Biochemist: The target is ribosomal RNA small subunit methyltransferase D from Pseudomonadota: MARAEGGQLRIIGGCWRGRRLPVPAGAHPGLRPTPDRVRETLFNWVAPTIAGSRVLDAFAGTGALGFEAASRGAAEVLLIEQVPALAAGLRAAAAQLQATALQVICADSLHWLARGPAQPFDLVMLDPPFGQGLLAPALAALSAGWLTAGGVVYLELGVQERLPPLPVGWRLQRDKRAGQVRYVLVANDACTGRGQAR

The starting binder is a nanobody: QVQLAESGGGLVQAGGSLRLSCAASGRTEELAIMGWFRQAPGKERDFVAGIILAIGYIYYADSVKGRFTITRDNYKNTLYLQMDSLKPEDTAVYYCKGNPRGNGNPGSNSVWGQGTLVTVSS

Where does it sit?

Structural biologist: Against two target helices, around A114 and A141, and the loops that follow them. The nanobody's CDR1 and CDR2 loops cover this alanine-rich surface, its framework residue F47 meets target R115, and CDR3 runs along the target's loops. Numbering is sequential along each chain, not an antibody scheme. Every structure and effect on binding here is computed rather than measured.

Biochemist: The first trial combines R101Y and G102E in CDR3. R101 lies against target S143, and G102 makes backbone hydrogen bonds with target S143 and G145. Is the pair beneficial, detrimental or neutral?

Structural biologist: Strongly detrimental, by prediction. No reliable bound arrangement emerges. The backbone pairing may need glycine's flexibility, but the two mutations aren't separated. The starting design remains the baseline, the best design so far, on which each trial builds.

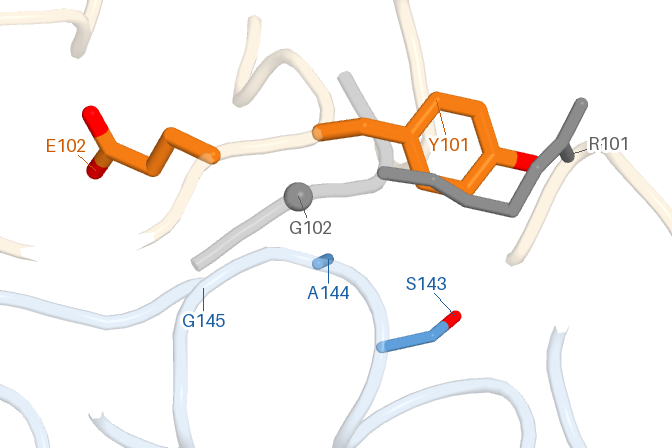
R101Y and G102E near target S143, A144 and G145, with old side chains gray, new ones orange and target residues blue. Dashes in these pictures mark polar contacts in a single prediction; the description keeps to bonds found in a majority of the models.

Biochemist: In CDR2, I52 rests on target A114, A140 and A141. Gain, loss or no change from I52F?

Structural biologist: A predicted loss. The phenylalanine touches target L113, A114 and A141, while binder Y57 loses its packing and hydrogen bond with target H111. The larger ring probably displaces its neighbours.

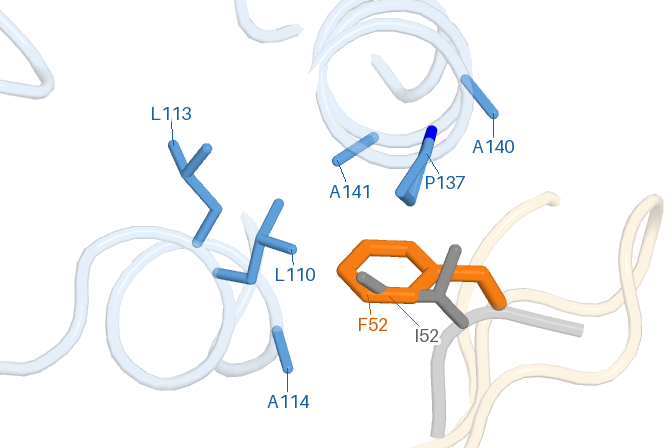
I52F among target L113, A114, A140 and A141.

Biochemist: Binder K97 hydrogen-bonds to the backbone of target R115, while N103 touches target A149 and hydrogen-bonds to N188. Does a variant with K97S and N103L retain less affinity than the baseline?

Structural biologist: Yes, it is predicted to retain far less, and its placement becomes uncertain. Serine may be too short to reach, and leucine's side chain cannot hydrogen-bond, so either could contribute.

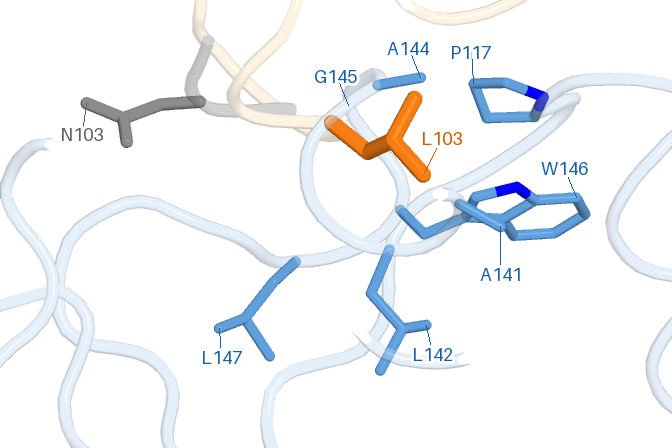
N103L, laid onto the baseline pose, near target A144, G145, W146 and L147.

Biochemist: Binder I33 covers target A114, A141 and A144, and binder N99 meets target P117. I only have budget for variants that improve binding. Does I33P with N99V qualify?

Structural biologist: It doesn't; predicted binding falls sharply, with no dependable pose. Proline could distort the end of CDR1, and valine removes a polar amide, but their effects are mixed here.

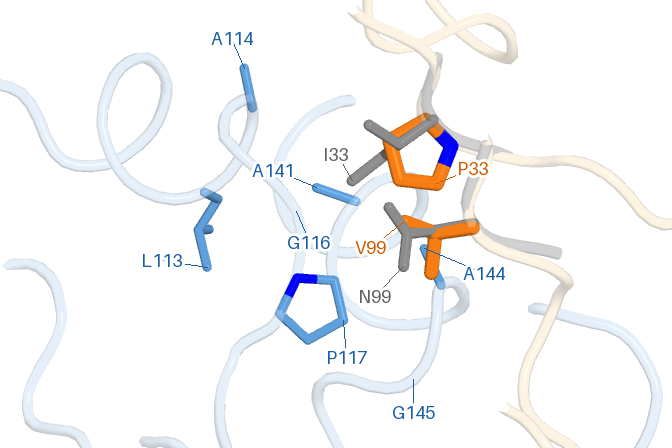
I33P and N99V, laid onto the baseline pose, near target A114, P117, A141 and A144.

Biochemist: Binder P100 only grazes target S143, A144 and G145. Choose one label for P100T: beneficial, detrimental or neutral.

Structural biologist: Detrimental in the prediction, which can't place the variant with confidence. With so little direct contact, the proline may matter for the shape of CDR3.

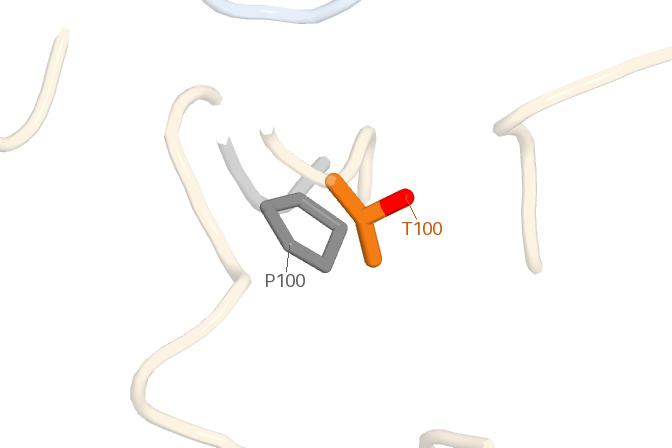
P100T, with no target residue close enough to be drawn.

Biochemist: Back to binder I33, over target A114, A141 and A144. Gain, loss or no change from I33V?

Structural biologist: A large predicted loss, leaving no well-defined complex. Valine is just one methylene smaller, but alanines offer little side chain to meet it, so isoleucine's reach probably matters.

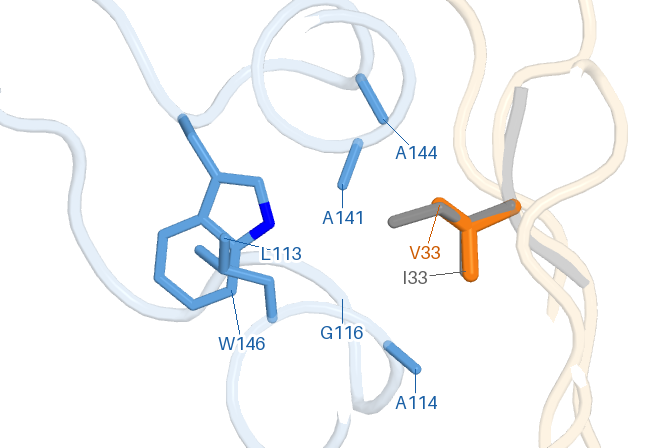
I33V, laid onto the baseline pose, beside target A114, A141 and A144.

Biochemist: P100E puts an acid in place of the proline skimming target S143 to G145. Does it retain less affinity than the baseline?

Structural biologist: Yes, its expected affinity is lower, and its pose is unresolved. Uncharged threonine also loses, which points to the missing proline more than the added charge.

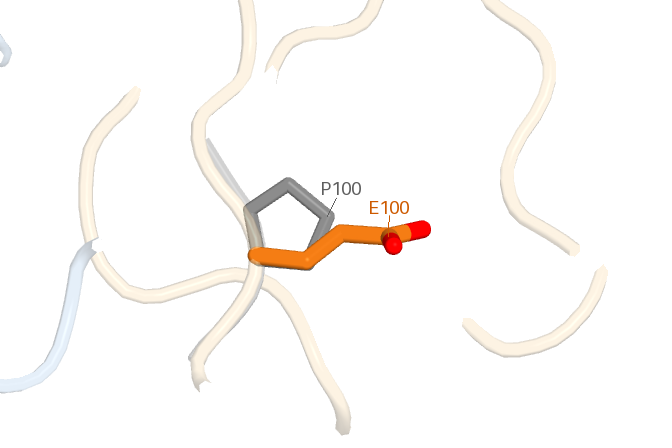
P100E, with no target residue near enough to show.

Biochemist: Binder A54 just brushes target A140, as binder N105 does target P120. Does A54V with N105M earn a place in my budget?

Structural biologist: It doesn't; computed binding drops steeply, and there is no trustworthy pose to inspect. Both mutations add bulk, so crowding at either spot is possible.

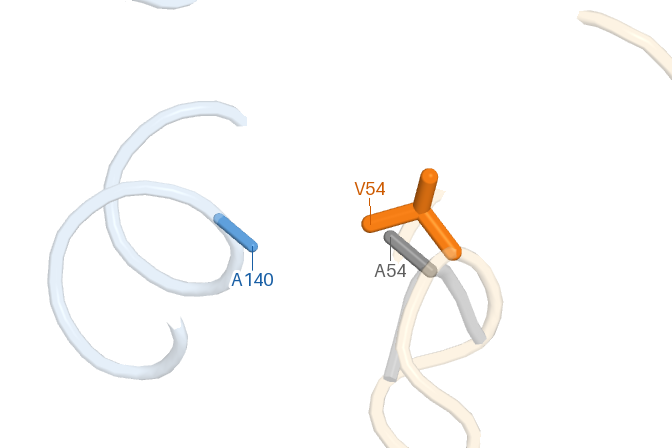
A54V beside target A140.

Biochemist: N99K changes the asparagine against target P117. Beneficial, detrimental or neutral?

Structural biologist: Predicted to be very detrimental. The nanobody has no settled position. A long, charged lysine may be hard to accommodate beside that proline, though this is inference.

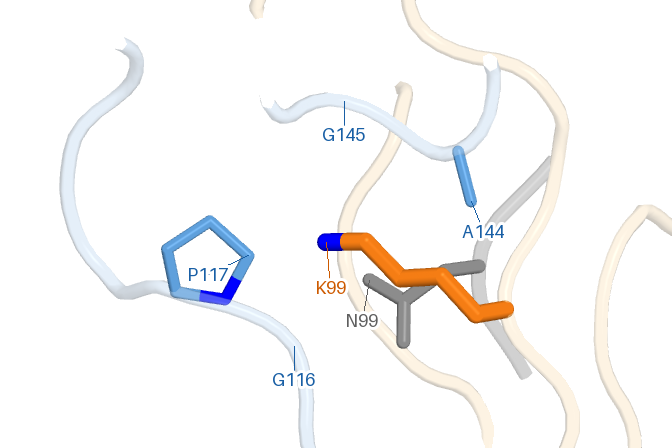
N99K near target G116, P117, A144 and G145.

Biochemist: N105G removes the side chain from a position that lightly touches target P120. Gain, loss or no change?

Structural biologist: A predicted gain, so N105G joins the baseline. The glycine still only grazes P120, but binder K97 gains a hydrogen bond to the backbone of target P117, and binder N99 and N103 reach target A144 and T148, respectively. Glycine may let CDR3 settle more closely.

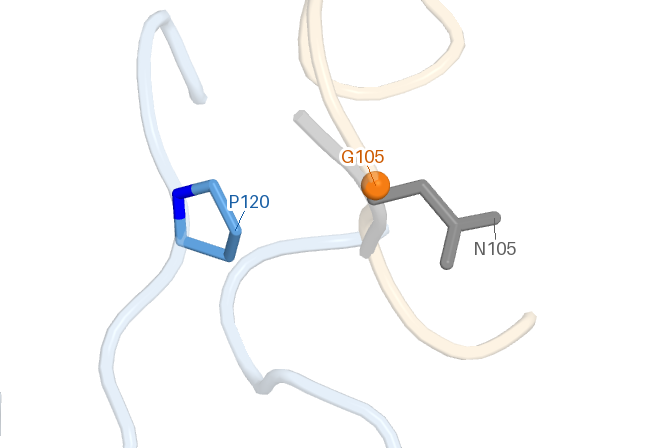
N105G beside target P120.

Biochemist: P100V swaps the proline skirting target S143 to G145 for another nonpolar residue. Does it retain less affinity than this baseline?

Structural biologist: Yes, less is predicted. Valine keeps those faint contacts, and binder N109 now meets target G145. However, binder N99 leaves target A144, and binder S108 loses a hydrogen bond to the backbone of target P117. Polar, charged and nonpolar replacements all lose, suggesting that proline's rigidity organises the loop.

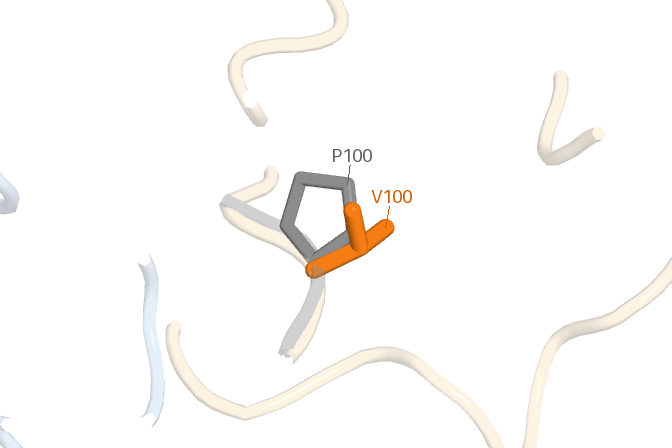
P100V, with no target residue within drawing range.

Biochemist: Binder I52 sits on target A114, A140 and A141, and G102 pairs with the target backbone at S143 and G145. Does I52Y with G102L qualify as an improvement?

Structural biologist: It doesn't; modelled binding goes far down, without a credible pose. The phenylalanine result suggests that a ring fits poorly at 52, but losing the glycine could also hurt.

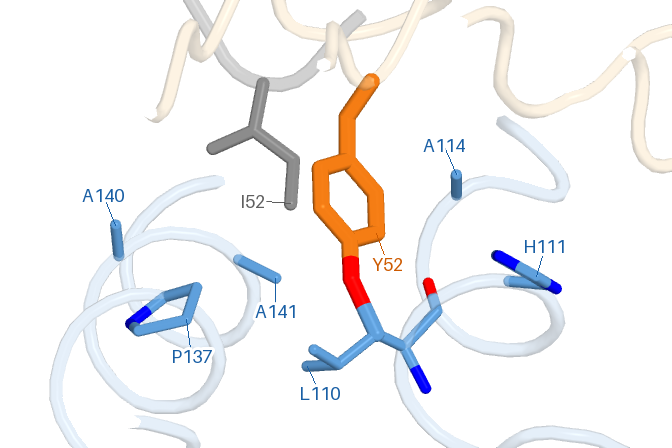
I52Y among target H111, A114, A140 and A141.

Biochemist: Besides that pairing by G102, binder G104 makes a backbone hydrogen bond with target L147. Is G102F with G104S beneficial, detrimental or neutral?

Structural biologist: Detrimental, as computed. Neither new residue keeps a stable contact, and binder N103 between them loses target T148, A149 and N188. One or both glycines probably allow the turn that brings this stretch against the target.

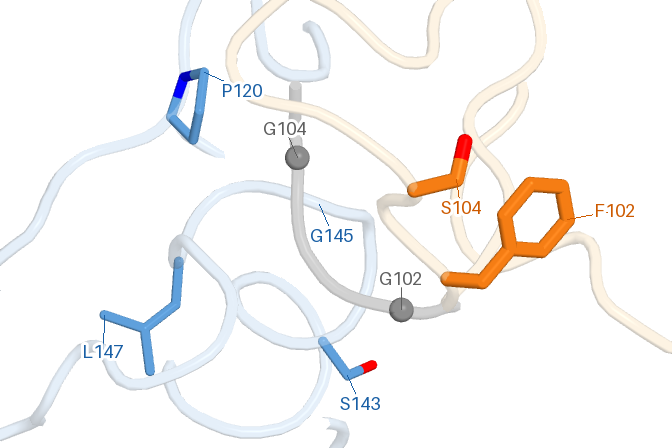
G102F and G104S near target P120, S143, G145 and L147.

Biochemist: In CDR2, I55 leans on target P137. Gain, loss or no change from I55Y?

Structural biologist: A large predicted gain, and I55Y is carried forward. Tyrosine spans target A136, P137 and A140, while binder Y57 picks up target P137 and binder Y59 target R115. Some contacts go, including Y57's hydrogen bond to target H111. A flat ring likely covers this shallow stretch of alanine and proline better than a branched chain.

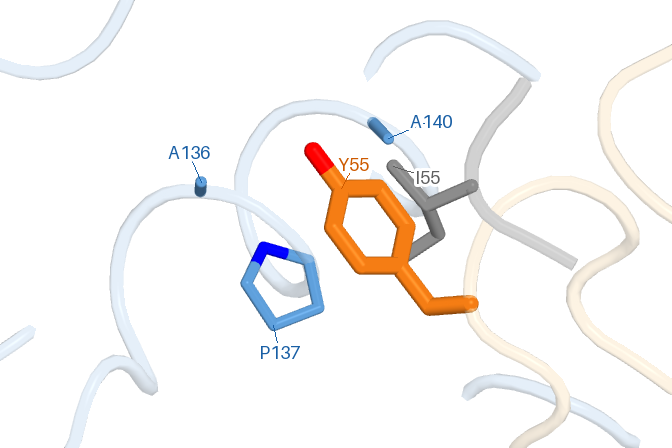
I55Y against target A136, P137 and A140.

Biochemist: Binder Y59 now touches target H111, W112 and R115, while binder S108 has no lasting contact. Does a variant with Y59H and S108P retain less affinity than the baseline?

Structural biologist: No, it is predicted to hold more, and both mutations enter the baseline. Histidine keeps tyrosine's partners, adds target A114 and hydrogen-bonds to R115. Proline nestles against target P117, A118, P120 and G145. Binder G102 gives up its bond to target G145, and binder N103 leaves target A149 and N188. A closer-fitting ring, a stiffer and better-packed CDR3, or both could explain the gain.

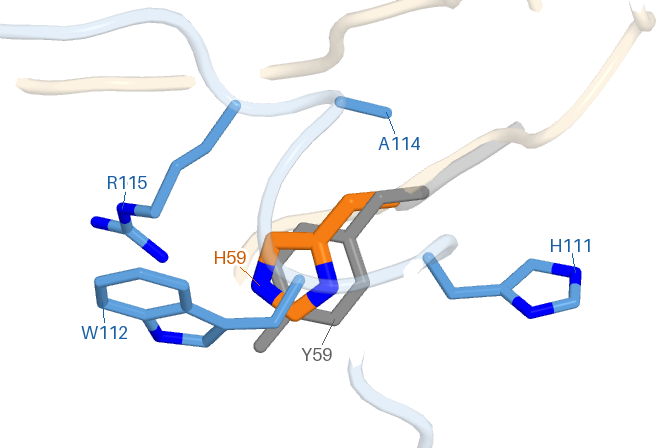
Y59H beside target H111, W112, A114 and R115.

Biochemist: Binder Y57 lies across target L110, H111 and P137. Does Y57R qualify for my budget?

Structural biologist: It doesn't; predicted binding is much weaker. Arginine only skims target L110, A114, L134 and P137, and binder I51 loses a backbone hydrogen bond with target A114. A flexible, charged chain seems a poor substitute for a ring on this largely nonpolar patch.

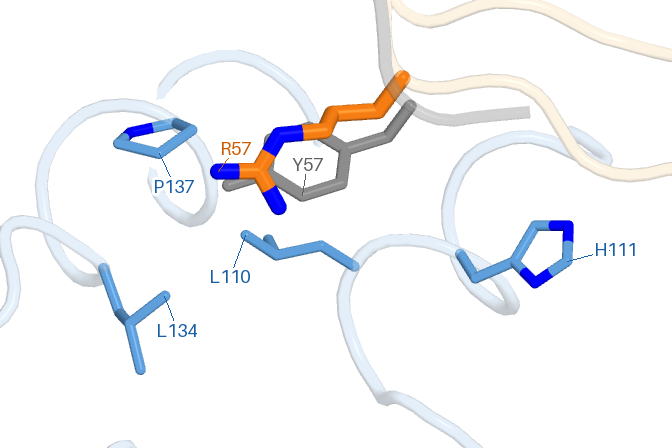
Y57R near target L110, H111, L134 and P137.

Biochemist: Binder H59 contacts target H111, W112, A114 and R115, and binder P106 hardly reaches target P120. Choose a label for H59D with P106W: beneficial, detrimental or neutral.

Structural biologist: About neutral in the prediction, so the baseline stands. Aspartate forms a salt bridge with target R115 but packs only against H111. Tryptophan reaches target A149, A190 and R194, while binder P108 loses target P117 and G145. Gains and losses may cancel, so neither mutation is shown to be neutral alone.

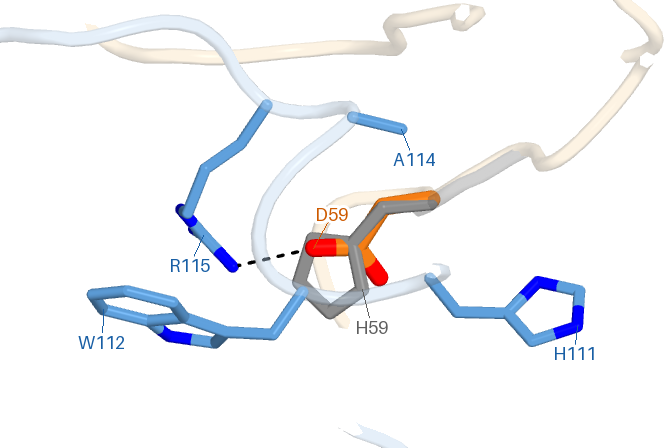
H59D beside target H111, W112, A114 and R115.

Biochemist: Which design comes out best overall?

Structural biologist: The one carrying I55Y, Y59H, N105G and S108P, which has a confidently modelled interface and far better predicted binding than the start: QVQLAESGGGLVQAGGSLRLSCAASGRTEELAIMGWFRQAPGKERDFVAGIILAYGYIHYADSVKGRFTITRDNYKNTLYLQMDSLKPEDTAVYYCKGNPRGNGGPGPNSVWGQGTLVTVSS

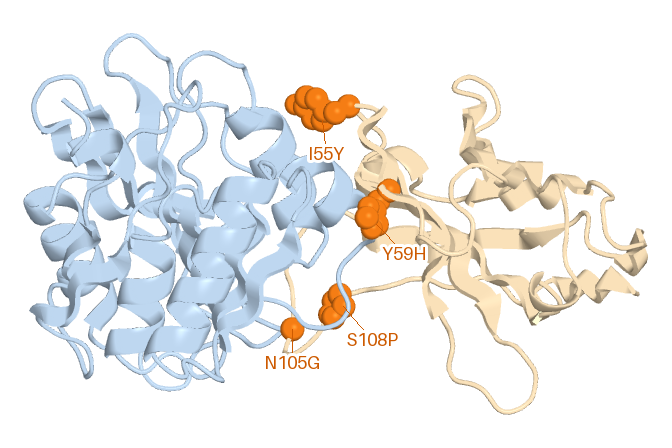
The whole final complex, with the target pale blue, the binder pale orange and side chains that differ from the start as orange spheres.

Biochemist: What does this target want from a binder?

Structural biologist: The predictions favor closely fitted nonpolar cover for its helices. That means isoleucines at binder positions 33 and 52 over target A114 and A141, and tyrosines at 55 and 57 around target P137. Binder F47 and H59 meet target R115, with the histidine favored together with P108, which fills in against the target's loops.

In CDR3, they favor keeping K97 and G102, which hydrogen-bond to the target backbone, and N99 against target P117 and A144. Binder P100 and G105 make little contact and probably serve loop shape.

They argue against shortening I33, a large ring at 52, arginine at 57, lysine at 99, replacing P100, or giving up the glycines at 102 and 104 together.